Notes on a minibinder for a Ramlibacter hemerythrin-like protein

The target is a hemerythrin-like domain-containing protein from Ramlibacter, or possibly one domain of it.

Target sequence: MAQQDACTLLDDDHNQVVRLFQQYKSAHQDNQKLLLARQICHELDVHTRIEEEIFYPAFRQAVGDEALVQESVHEHQEAKALIAKIEAASRPEDKVMLDLEDAILHHVNDEREKMFPQARKARNLDLFQLADQLQQRKAELMAAHPA

Starting binder sequence: QLLAELTEFMRYVLRRARQGSSPEESYKYYRYATYIINQFFEENPDEDDEDSDIAMRIYDLLMAFARSGDEEVLEQILSALEELEDAIDRRRRR

Computed backbone of the complex, before any changes:
């Protein structure tokens, strides 16, 4: 396999979540919807943690665009509030799931269009070493409790 | 077919866990297992309450396995899959 940089690794997470949202919108039964919602929330919990703990600090240090980082963290906070509502519910919350999807698609677009291109241009940011750190942390978070 | 494939896959995962698999492997196995059970219900819409209850329990166990890599959780997953297959077989025999 070709070695992946940090941006590609994170964008693979984005693609996985987008596929899960598509499955959710096509689901007809409550048990399918609840299963997919749990998967989406879990993927997002791990993804946002590795971005906030590892990727954003490295990006901030190398690129210095504080405004992009602050916007991305704010988008995470909005998503986490919606995730909490979904996780507290005993039945599918279609409206909340659609709101979460909108927030995530906006976040994904901002990273793809703004943050990732700048990260790839930064000469003092080793995206392959960063990918290794992201993978290691992802494995550790899978061993820990969800948020 | 998909449930039989998932059962065989989970037996493989149990063998790997007994050999000392890593947390990275547990996450990869979790993603694949959840993909298969999602695919099964997409292809086989199932409104039976017993099947839904068992499926939700399998999902909860897969999440617990993703967190712990625990062999005992894998054994519970295999038991729940057998339970689901038995429930489906009872309906086919009616």
């Amino acid at each position: 396999m070709a070695q992946q940089d940090a941006c590609t690794l994170l964008d693979d997470d984005h693609n996985q979540v987008v596929r899960l949202f598509q499955q959710y919108k096509s689901a007809h039964q409550d048990n399918q919807k609840l299963l997919l919602a749990r998967q989406i929330c879990h993927e997002l919990d791990v993804h946002t943690r590795i971005e906030e703990e590892i990727f954003y600090p490295a990006f901030r240090q190398a690129v210095g665009d504080e405004a992009l980082v602050q916007e991305s963290v704010h988008e995470h906070q909005e998503a986490k509030a919606l995730i909490a509502k979904i996780e507290a519910a005993s039945r599918p919350e279609d409206k909340v799931m659609l709101d979460l999807e909108d927030a995530i698609l906006h976040h994904v677009n901002d990273e793809r269009e703004k943050m990732f291109p700048q990260a790839r241009k930064a000469r003092n940011l080793d995206l392959f070493q960063l990918a290794d750190q992201l993978q290691q942390r992802k494995a550790e978070l899978m061993a820990a409790h969800p948020a | 077919q998909l449930l039989a494939e998932l059962t065989e896959f989970m037996r493989y995962v149990l063998r790997r866990a007994r050999q000392g698999s890593s947390p990275e492997e547990s996450y990869k196995y979790y993603r694949y297992a959840t993909y298969i059970i999602n695919q099964f219900f997409e292809e086989n819409p199932d409104e039976d309450d017993e099947d839904s209850d068992i499926a939700m329990r399998i999902y909860d166990l897969l999440m617990a396995f993703a967190r712990s890599g625990d062999e005992e959780v894998l054994e519970q997953i295999l038991s729940a899959l057998e339970e689901l297959e038995d429930a489906i077989d009872r309906r086919r025999r009616r």

Every structure and every effect on binding described here comes from computation, and none has been measured.

Step 1 applies Glu24Gln + Ser26Leu + Ala66Leu to the starting binder, and the result ranks far better. The start has no reliably predicted placement on the target, whereas this variant docks. On the binder's second helix, Gln24 hydrogen-bonds to target Gln136 and Leu26 rests against target Ala143, which Leu66 grazes from the third helix. The leucines plausibly give that small nonpolar side chain a greasy partner, though the three swaps cannot be credited separately. This becomes the current lead.

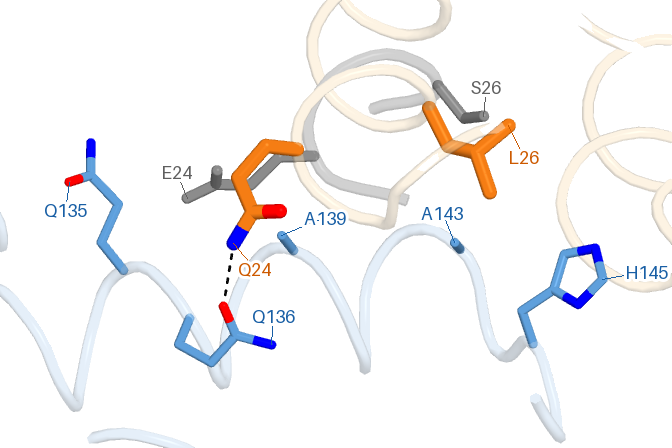
Glu24Gln and Ser26Leu near target Gln136, Ala139 and Ala143, with old side chains in gray, new ones in orange and target residues in blue. Each close-up shows one of several predicted models, with close polar atoms joined by dashes; the text goes by what most predictions agree on, which may be fewer bonds.

Step 2, Pro23Asn + Phe41Ser + Pro45Leu, ranks far worse. In the lead, the binder's Pro23 lies against target Ala139 and Glu140, Phe41 covers target Gln29 and Gln32, and the backbone of loop residue Pro45 hydrogen-bonds to that same Gln29. The variant has no dependable binding pose. Losing an aromatic ring and two rigid prolines may weaken both ends of the interface at once. The lead is unchanged.

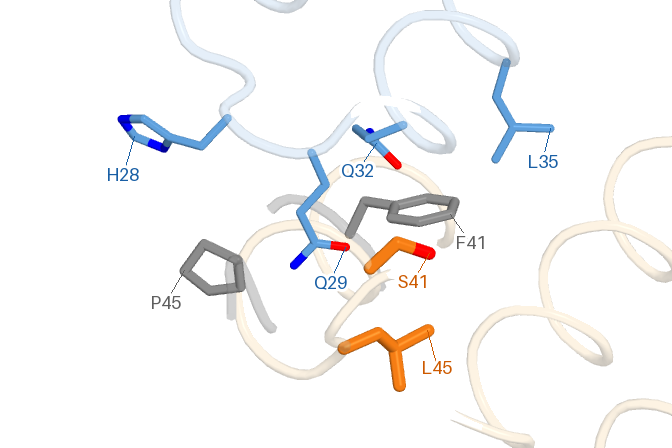
Phe41Ser and Pro45Leu beside target His28, Gln29, Gln32 and Leu35.

With Asn44His + Pro45Gly + Asp53Leu, step 3 ranks about level with the lead and is not adopted. Both binder loop positions give up their backbone hydrogen bonds to target Gln29. On the third helix, Leu53 leans on target Asn31 where the aspartate made a hydrogen bond. A few packing contacts elsewhere also go, so the even result suggests that these particular hydrogen bonds are dispensable or replaceable.

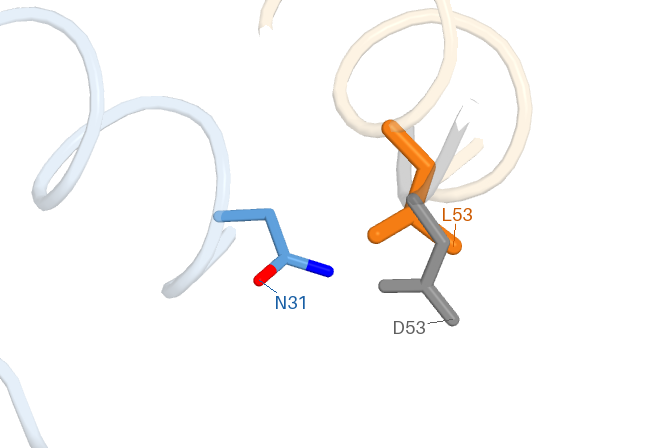
Asp53Leu next to target Asn31.

Step 4 tries Tyr27Met + Asn38Leu, which is expected to be a much weaker binder. Both sit on the second helix. Met27 keeps the tyrosine's contacts with target Lys138 and Met142 but misses Ala139. Leu38 trades a hydrogen bond to target Gln39 for packing against Leu35 and Leu36. The binder's Pro23, Leu26 and Tyr30 each lose an interaction too, so the new nonpolar contact may come at the cost of how the whole helix sits. The pair is dropped.

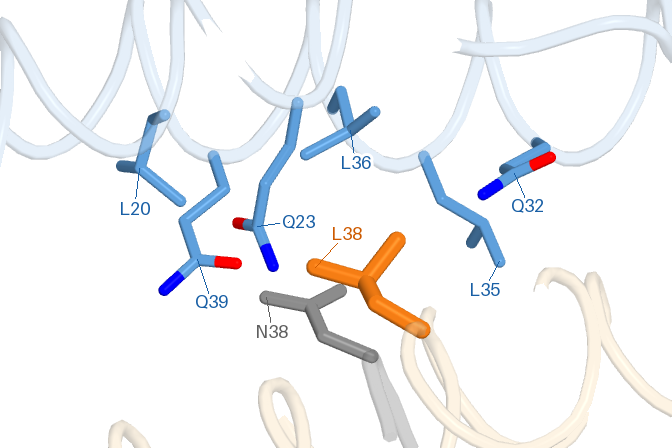
Asn38Leu among target Leu20, Gln23, Gln32, Leu35, Leu36 and Gln39.

Arg31Glu + Asp53Ala, in step 5, also ranks far worse and is discarded. The binder's Arg31 reaches from the second helix to target Gln16, while the glutamate finds no lasting partner. Ala53 only brushes target Asn31, without the aspartate's hydrogen bond, and binder Tyr30 stops packing against target Glu43. One possible cause is the new negative charge near the target's acidic Asp13 and Glu43.

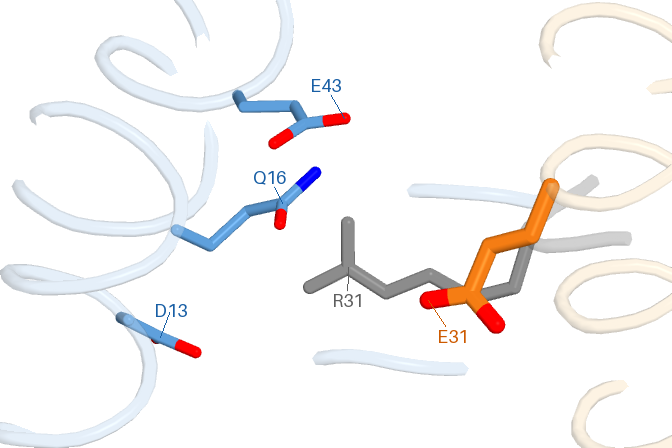
Arg31Glu near target Asp13, Gln16 and Glu43.

Step 6 combines Arg31Glu + Phe41Val + Arg67Leu, and a much weaker binder is predicted. The variant cannot be placed on the target with confidence. Besides reversing the charge at 31 and shrinking Phe41, it replaces a third-helix arginine that touches target Ala144 and shares a backbone hydrogen bond with Ala143. Any of these could contribute, although both steps that remove the ring at 41 lose the pose. The lead stays.

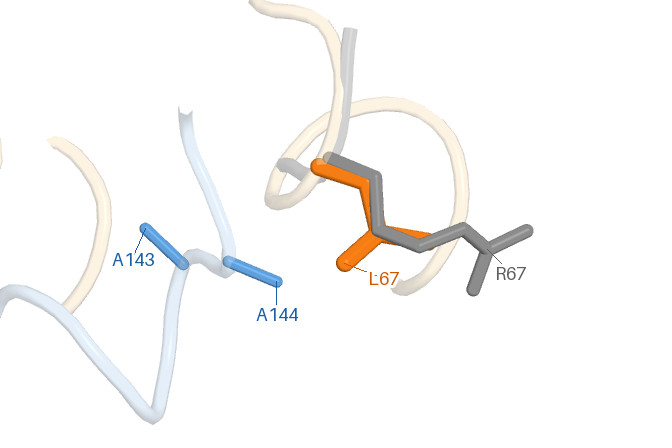
Arg67Leu near target Ala143 and Ala144, with the variant overlaid on the earlier design's pose.

In step 7, Tyr27Met + Met56Leu ranks better. This time Met27 holds all of the tyrosine's partners, target Lys138, Ala139 and Met142. On the third helix, Leu56 keeps target Asn31, Leu35 and Arg38 and adds Leu34, so a branched nonpolar side chain appears to suit this leucine patch. The gain comes even though the binder's loop loses its backbone bonds to target Gln29. Both swaps enter the current lead, and the tolerance of Met27 points to Asn38Leu as the likelier problem in step 4.

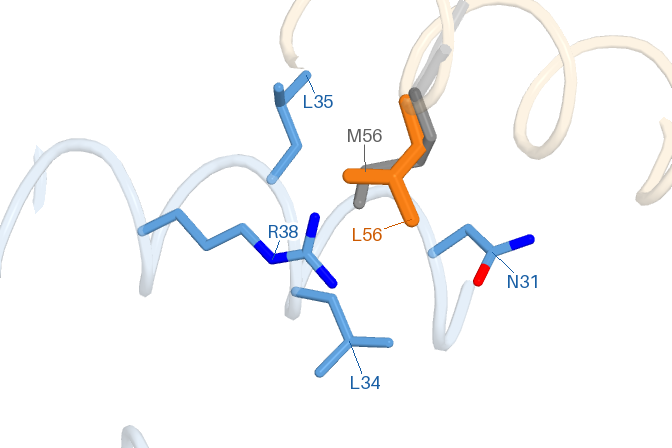
Met56Leu against target Asn31, Leu34, Leu35 and Arg38.

Step 8, Arg31Ala + Arg67Ala, leaves the ranking essentially unchanged. In the current lead, binder Arg31 forms a salt bridge with target Glu43 but also sits near the positive Lys138. Alanine removes both the attraction and the repulsion, which may cancel. Binder Arg67 only skims target Ala143 and Ala144, so there is little to lose there. The swaps are not kept, but they suggest that the trouble with Arg31Glu lies more in gaining an acid than in losing the arginine.

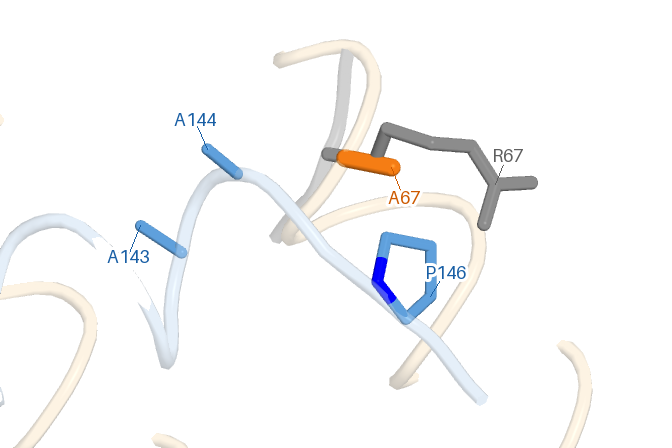
Arg67Ala beside target Ala143, Ala144 and Pro146.

For step 9 the swaps are Glu42Gly + Asp49Ile, and the design ranks far worse. The binder's Glu42 has only glancing contact with target Gln23 and Gln32, and glycine retains just the latter. Ile49 settles against target Gln29, whereas the aspartate grazed Asn31. The whole binder shifts, making some new contacts, but its Pro23, Gln24 and Leu26 lose their packing on target Glu140, Ala139 and Ala143. Glycine may loosen the second helix, or the isoleucine may draw the binder out of position. Neither is retained.

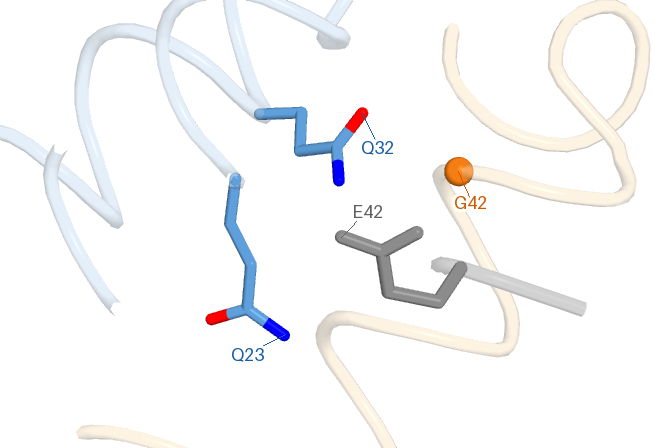
Glu42Gly near target Gln23 and Gln32.

Step 10 introduces Asp53Ala + Phe65Trp, giving what is expected to be a stronger binder. Ala53 gives up the hydrogen bond to target Asn31, and neither ring at third-helix position 65 makes steady contact with the target. Binder Tyr59 also loses its packing against target Arg38. The contacts do not explain the gain, though alanine's preference for helices or altered packing within the binder might. This becomes the current lead, and Arg31Glu now looks the more probable cause of the drop in step 5.

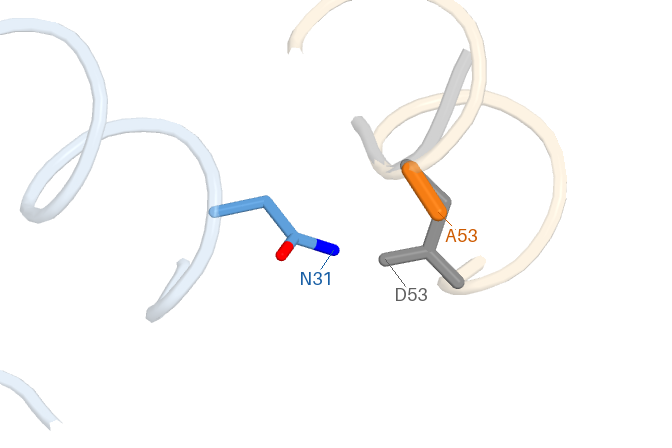
Asp53Ala next to target Asn31.

Step 11, Phe9Ala + Asn38Leu, ranks much worse and is set aside. Position 9, on the binder's first helix, stays clear of the target, though removing a phenylalanine could leave a hole in the binder's own fold. Leu38 again exchanges the hydrogen bond to target Gln39 for contact with Leu35 and Leu36, and again the binder's Pro23, Leu26 and Tyr30 lose contacts. The repeated pattern implicates Asn38Leu, although it is never tested alone.

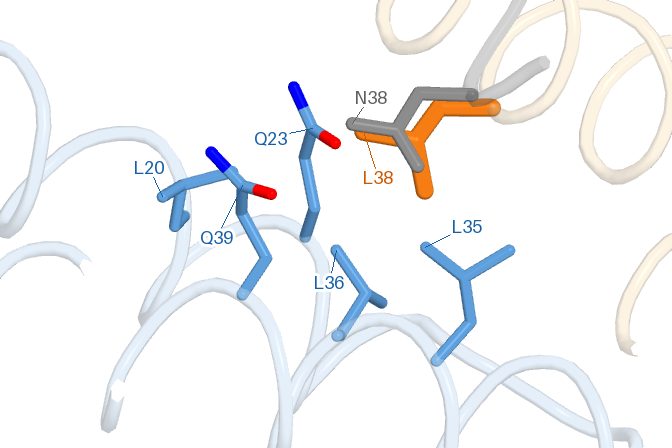
Asn38Leu among target Leu20, Gln23, Leu35, Leu36 and Gln39.

A weaker binder is expected from step 12, Phe41Tyr + Asp86Glu. The lead's Phe41 spans target Asn31, Gln32 and Leu35, while the tyrosine reaches only Gln32. Binder Tyr30 also loses its hydrogen bond and packing with target Glu43, although Tyr59 regains target Arg38. Position 86, on the fourth helix, makes no steady target contact, so the added hydroxyl at 41 is the more obvious suspect. The lead stands.

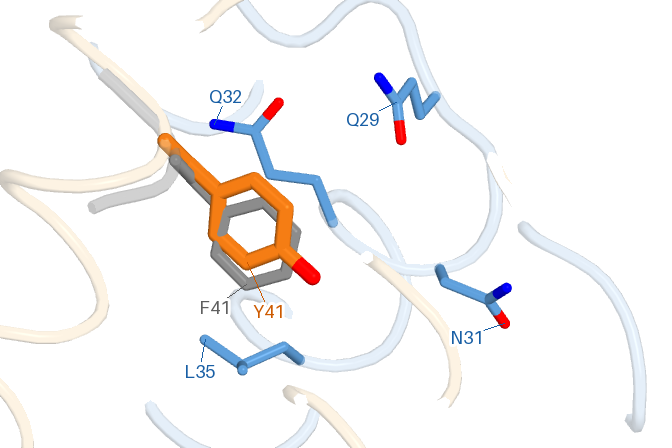
Phe41Tyr beside target Gln29, Asn31, Gln32 and Leu35.

Step 13 tests Arg31Glu + Phe41Tyr + Val73Ile, which ranks worse. Here Tyr41 keeps all of the phenylalanine's partners and adds target Gln29, so lost packing at 41 cannot be a general explanation. Glu31 removes a positive charge from beside target Lys138 but gains no partner, and fourth-helix position 73 stays out of contact. The binder's Tyr59 and Arg67 let go of target Gln39 and Ala144, while small contacts appear elsewhere. With two suspect swaps together, the cause stays unresolved and nothing is carried forward.

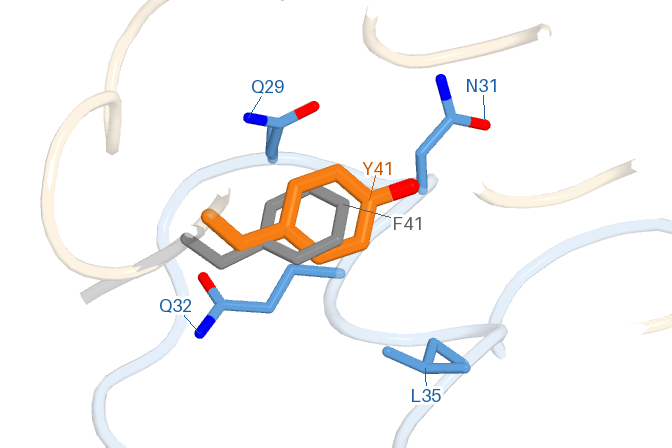
Phe41Tyr with target Gln29, Asn31, Gln32 and Leu35.

In step 14, Asp60Phe + Ser68Thr ranks far below the lead and is rejected. Asp60, on the binder's third helix, forms a salt bridge with target Arg38. Phenylalanine lies against that arginine and target Leu35 but cannot pair with the charge. Thr68 adds only faint contact with target Ala144 and His145. Binder Ser52 also loses its hydrogen bonds to target Gln29 and Asn31, so the bulky ring probably both breaks the ion pair and displaces its neighbors.

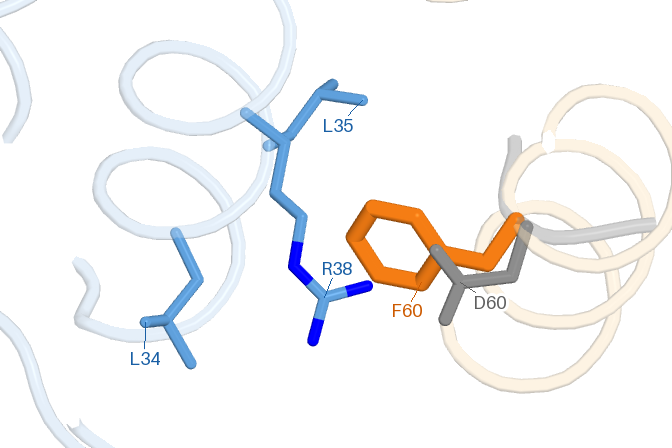
Asp60Phe against target Leu34, Leu35 and Arg38.

Step 15, Ile54Leu + Ser79Asp, makes no appreciable difference to the ranking. These positions, on the binder's third and fourth helices, have no steady target contact before or after. Binder Arg67 slips off target Ala144 at no evident cost, consistent with step 8. The current lead is retained.

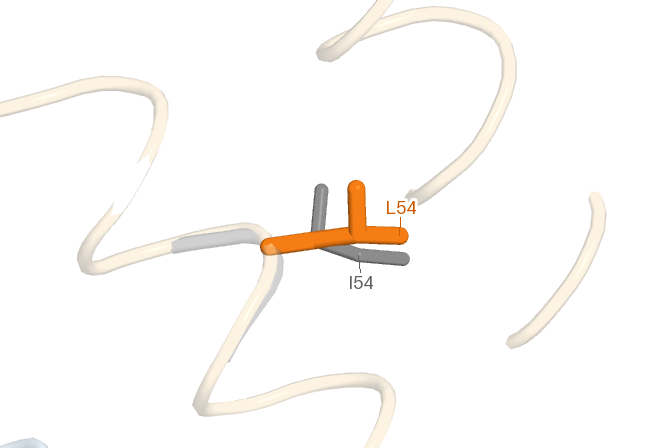
Ile54Leu, with no target residue close enough to be drawn.

Step 16 makes Ser52Val + Leu66Ile, and the variant is expected to be a far weaker binder. Ser52, early in the binder's third helix, hydrogen-bonds to target Gln29 and Asn31. Valine has no hydroxyl and merely grazes Asn31. Ile66 stays at the edge of the interface, lightly touching target Met142 and Ala143, while binder Pro23 and Leu56 lose target Glu140 and Leu34. The missing hydrogen bonds are the likelier cause, though two beta-branched side chains could also strain the helix. The swaps are dropped.

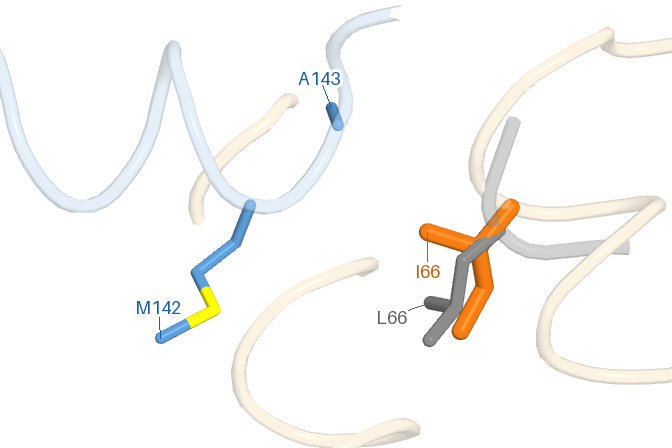
Leu66Ile near target Met142 and Ala143.

The best design overall is the lead from step 10, carrying Glu24Gln + Ser26Leu + Tyr27Met + Asp53Ala + Met56Leu + Phe65Trp + Ala66Leu. It ranks far better than the start and has a confidently predicted interface.

Final binder sequence: QLLAELTEFMRYVLRRARQGSSPQELMKYYRYATYIINQFFEENPDEDDEDSAIALRIYDLLMAWLRSGDEEVLEQILSALEELEDAIDRRRRR

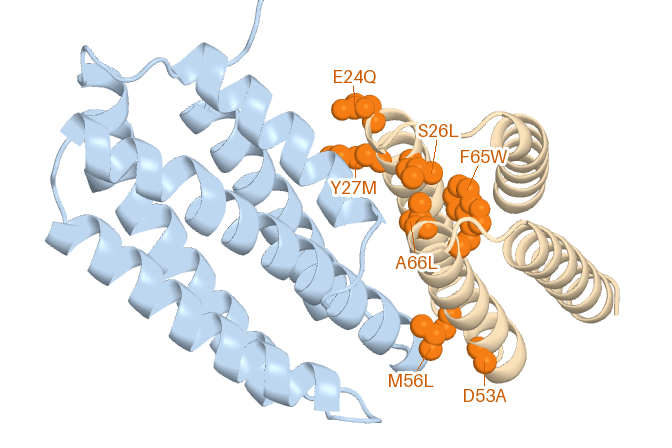
The whole final complex, with the target in pale blue, the binder in pale orange and side chains that differ from the start as orange spheres.

The predictions favor a binder whose second and third helices cover two target patches. At target Gln136 to Ala143, they favor nonpolar packing from binder Pro23, Leu26 and Met27, with a neutral hydrogen-bonding Gln24. At target Gln29 to Glu43, they favor phenylalanine at binder position 41 and leucine at 56, both against target Leu35, with binder Tyr59 alongside and Tyr30 and Met63 covering target His42. Matched polar partners appear to matter as well: binder Asn38 for target Gln39, Ser52 for Gln29 and Asn31, Tyr30 for Glu43, and an acidic Asp60 for Arg38.

The predictions disfavor designs that put nonpolar side chains at binder positions 38, 52 or 60, glutamate at 31, a smaller residue or tyrosine at 41, or glycine at 42 together with isoleucine at 49. Binder positions 44, 53 and 67 look more forgiving. Since every swap is tested in company, these preferences are inferences, best supported where the same pattern recurs.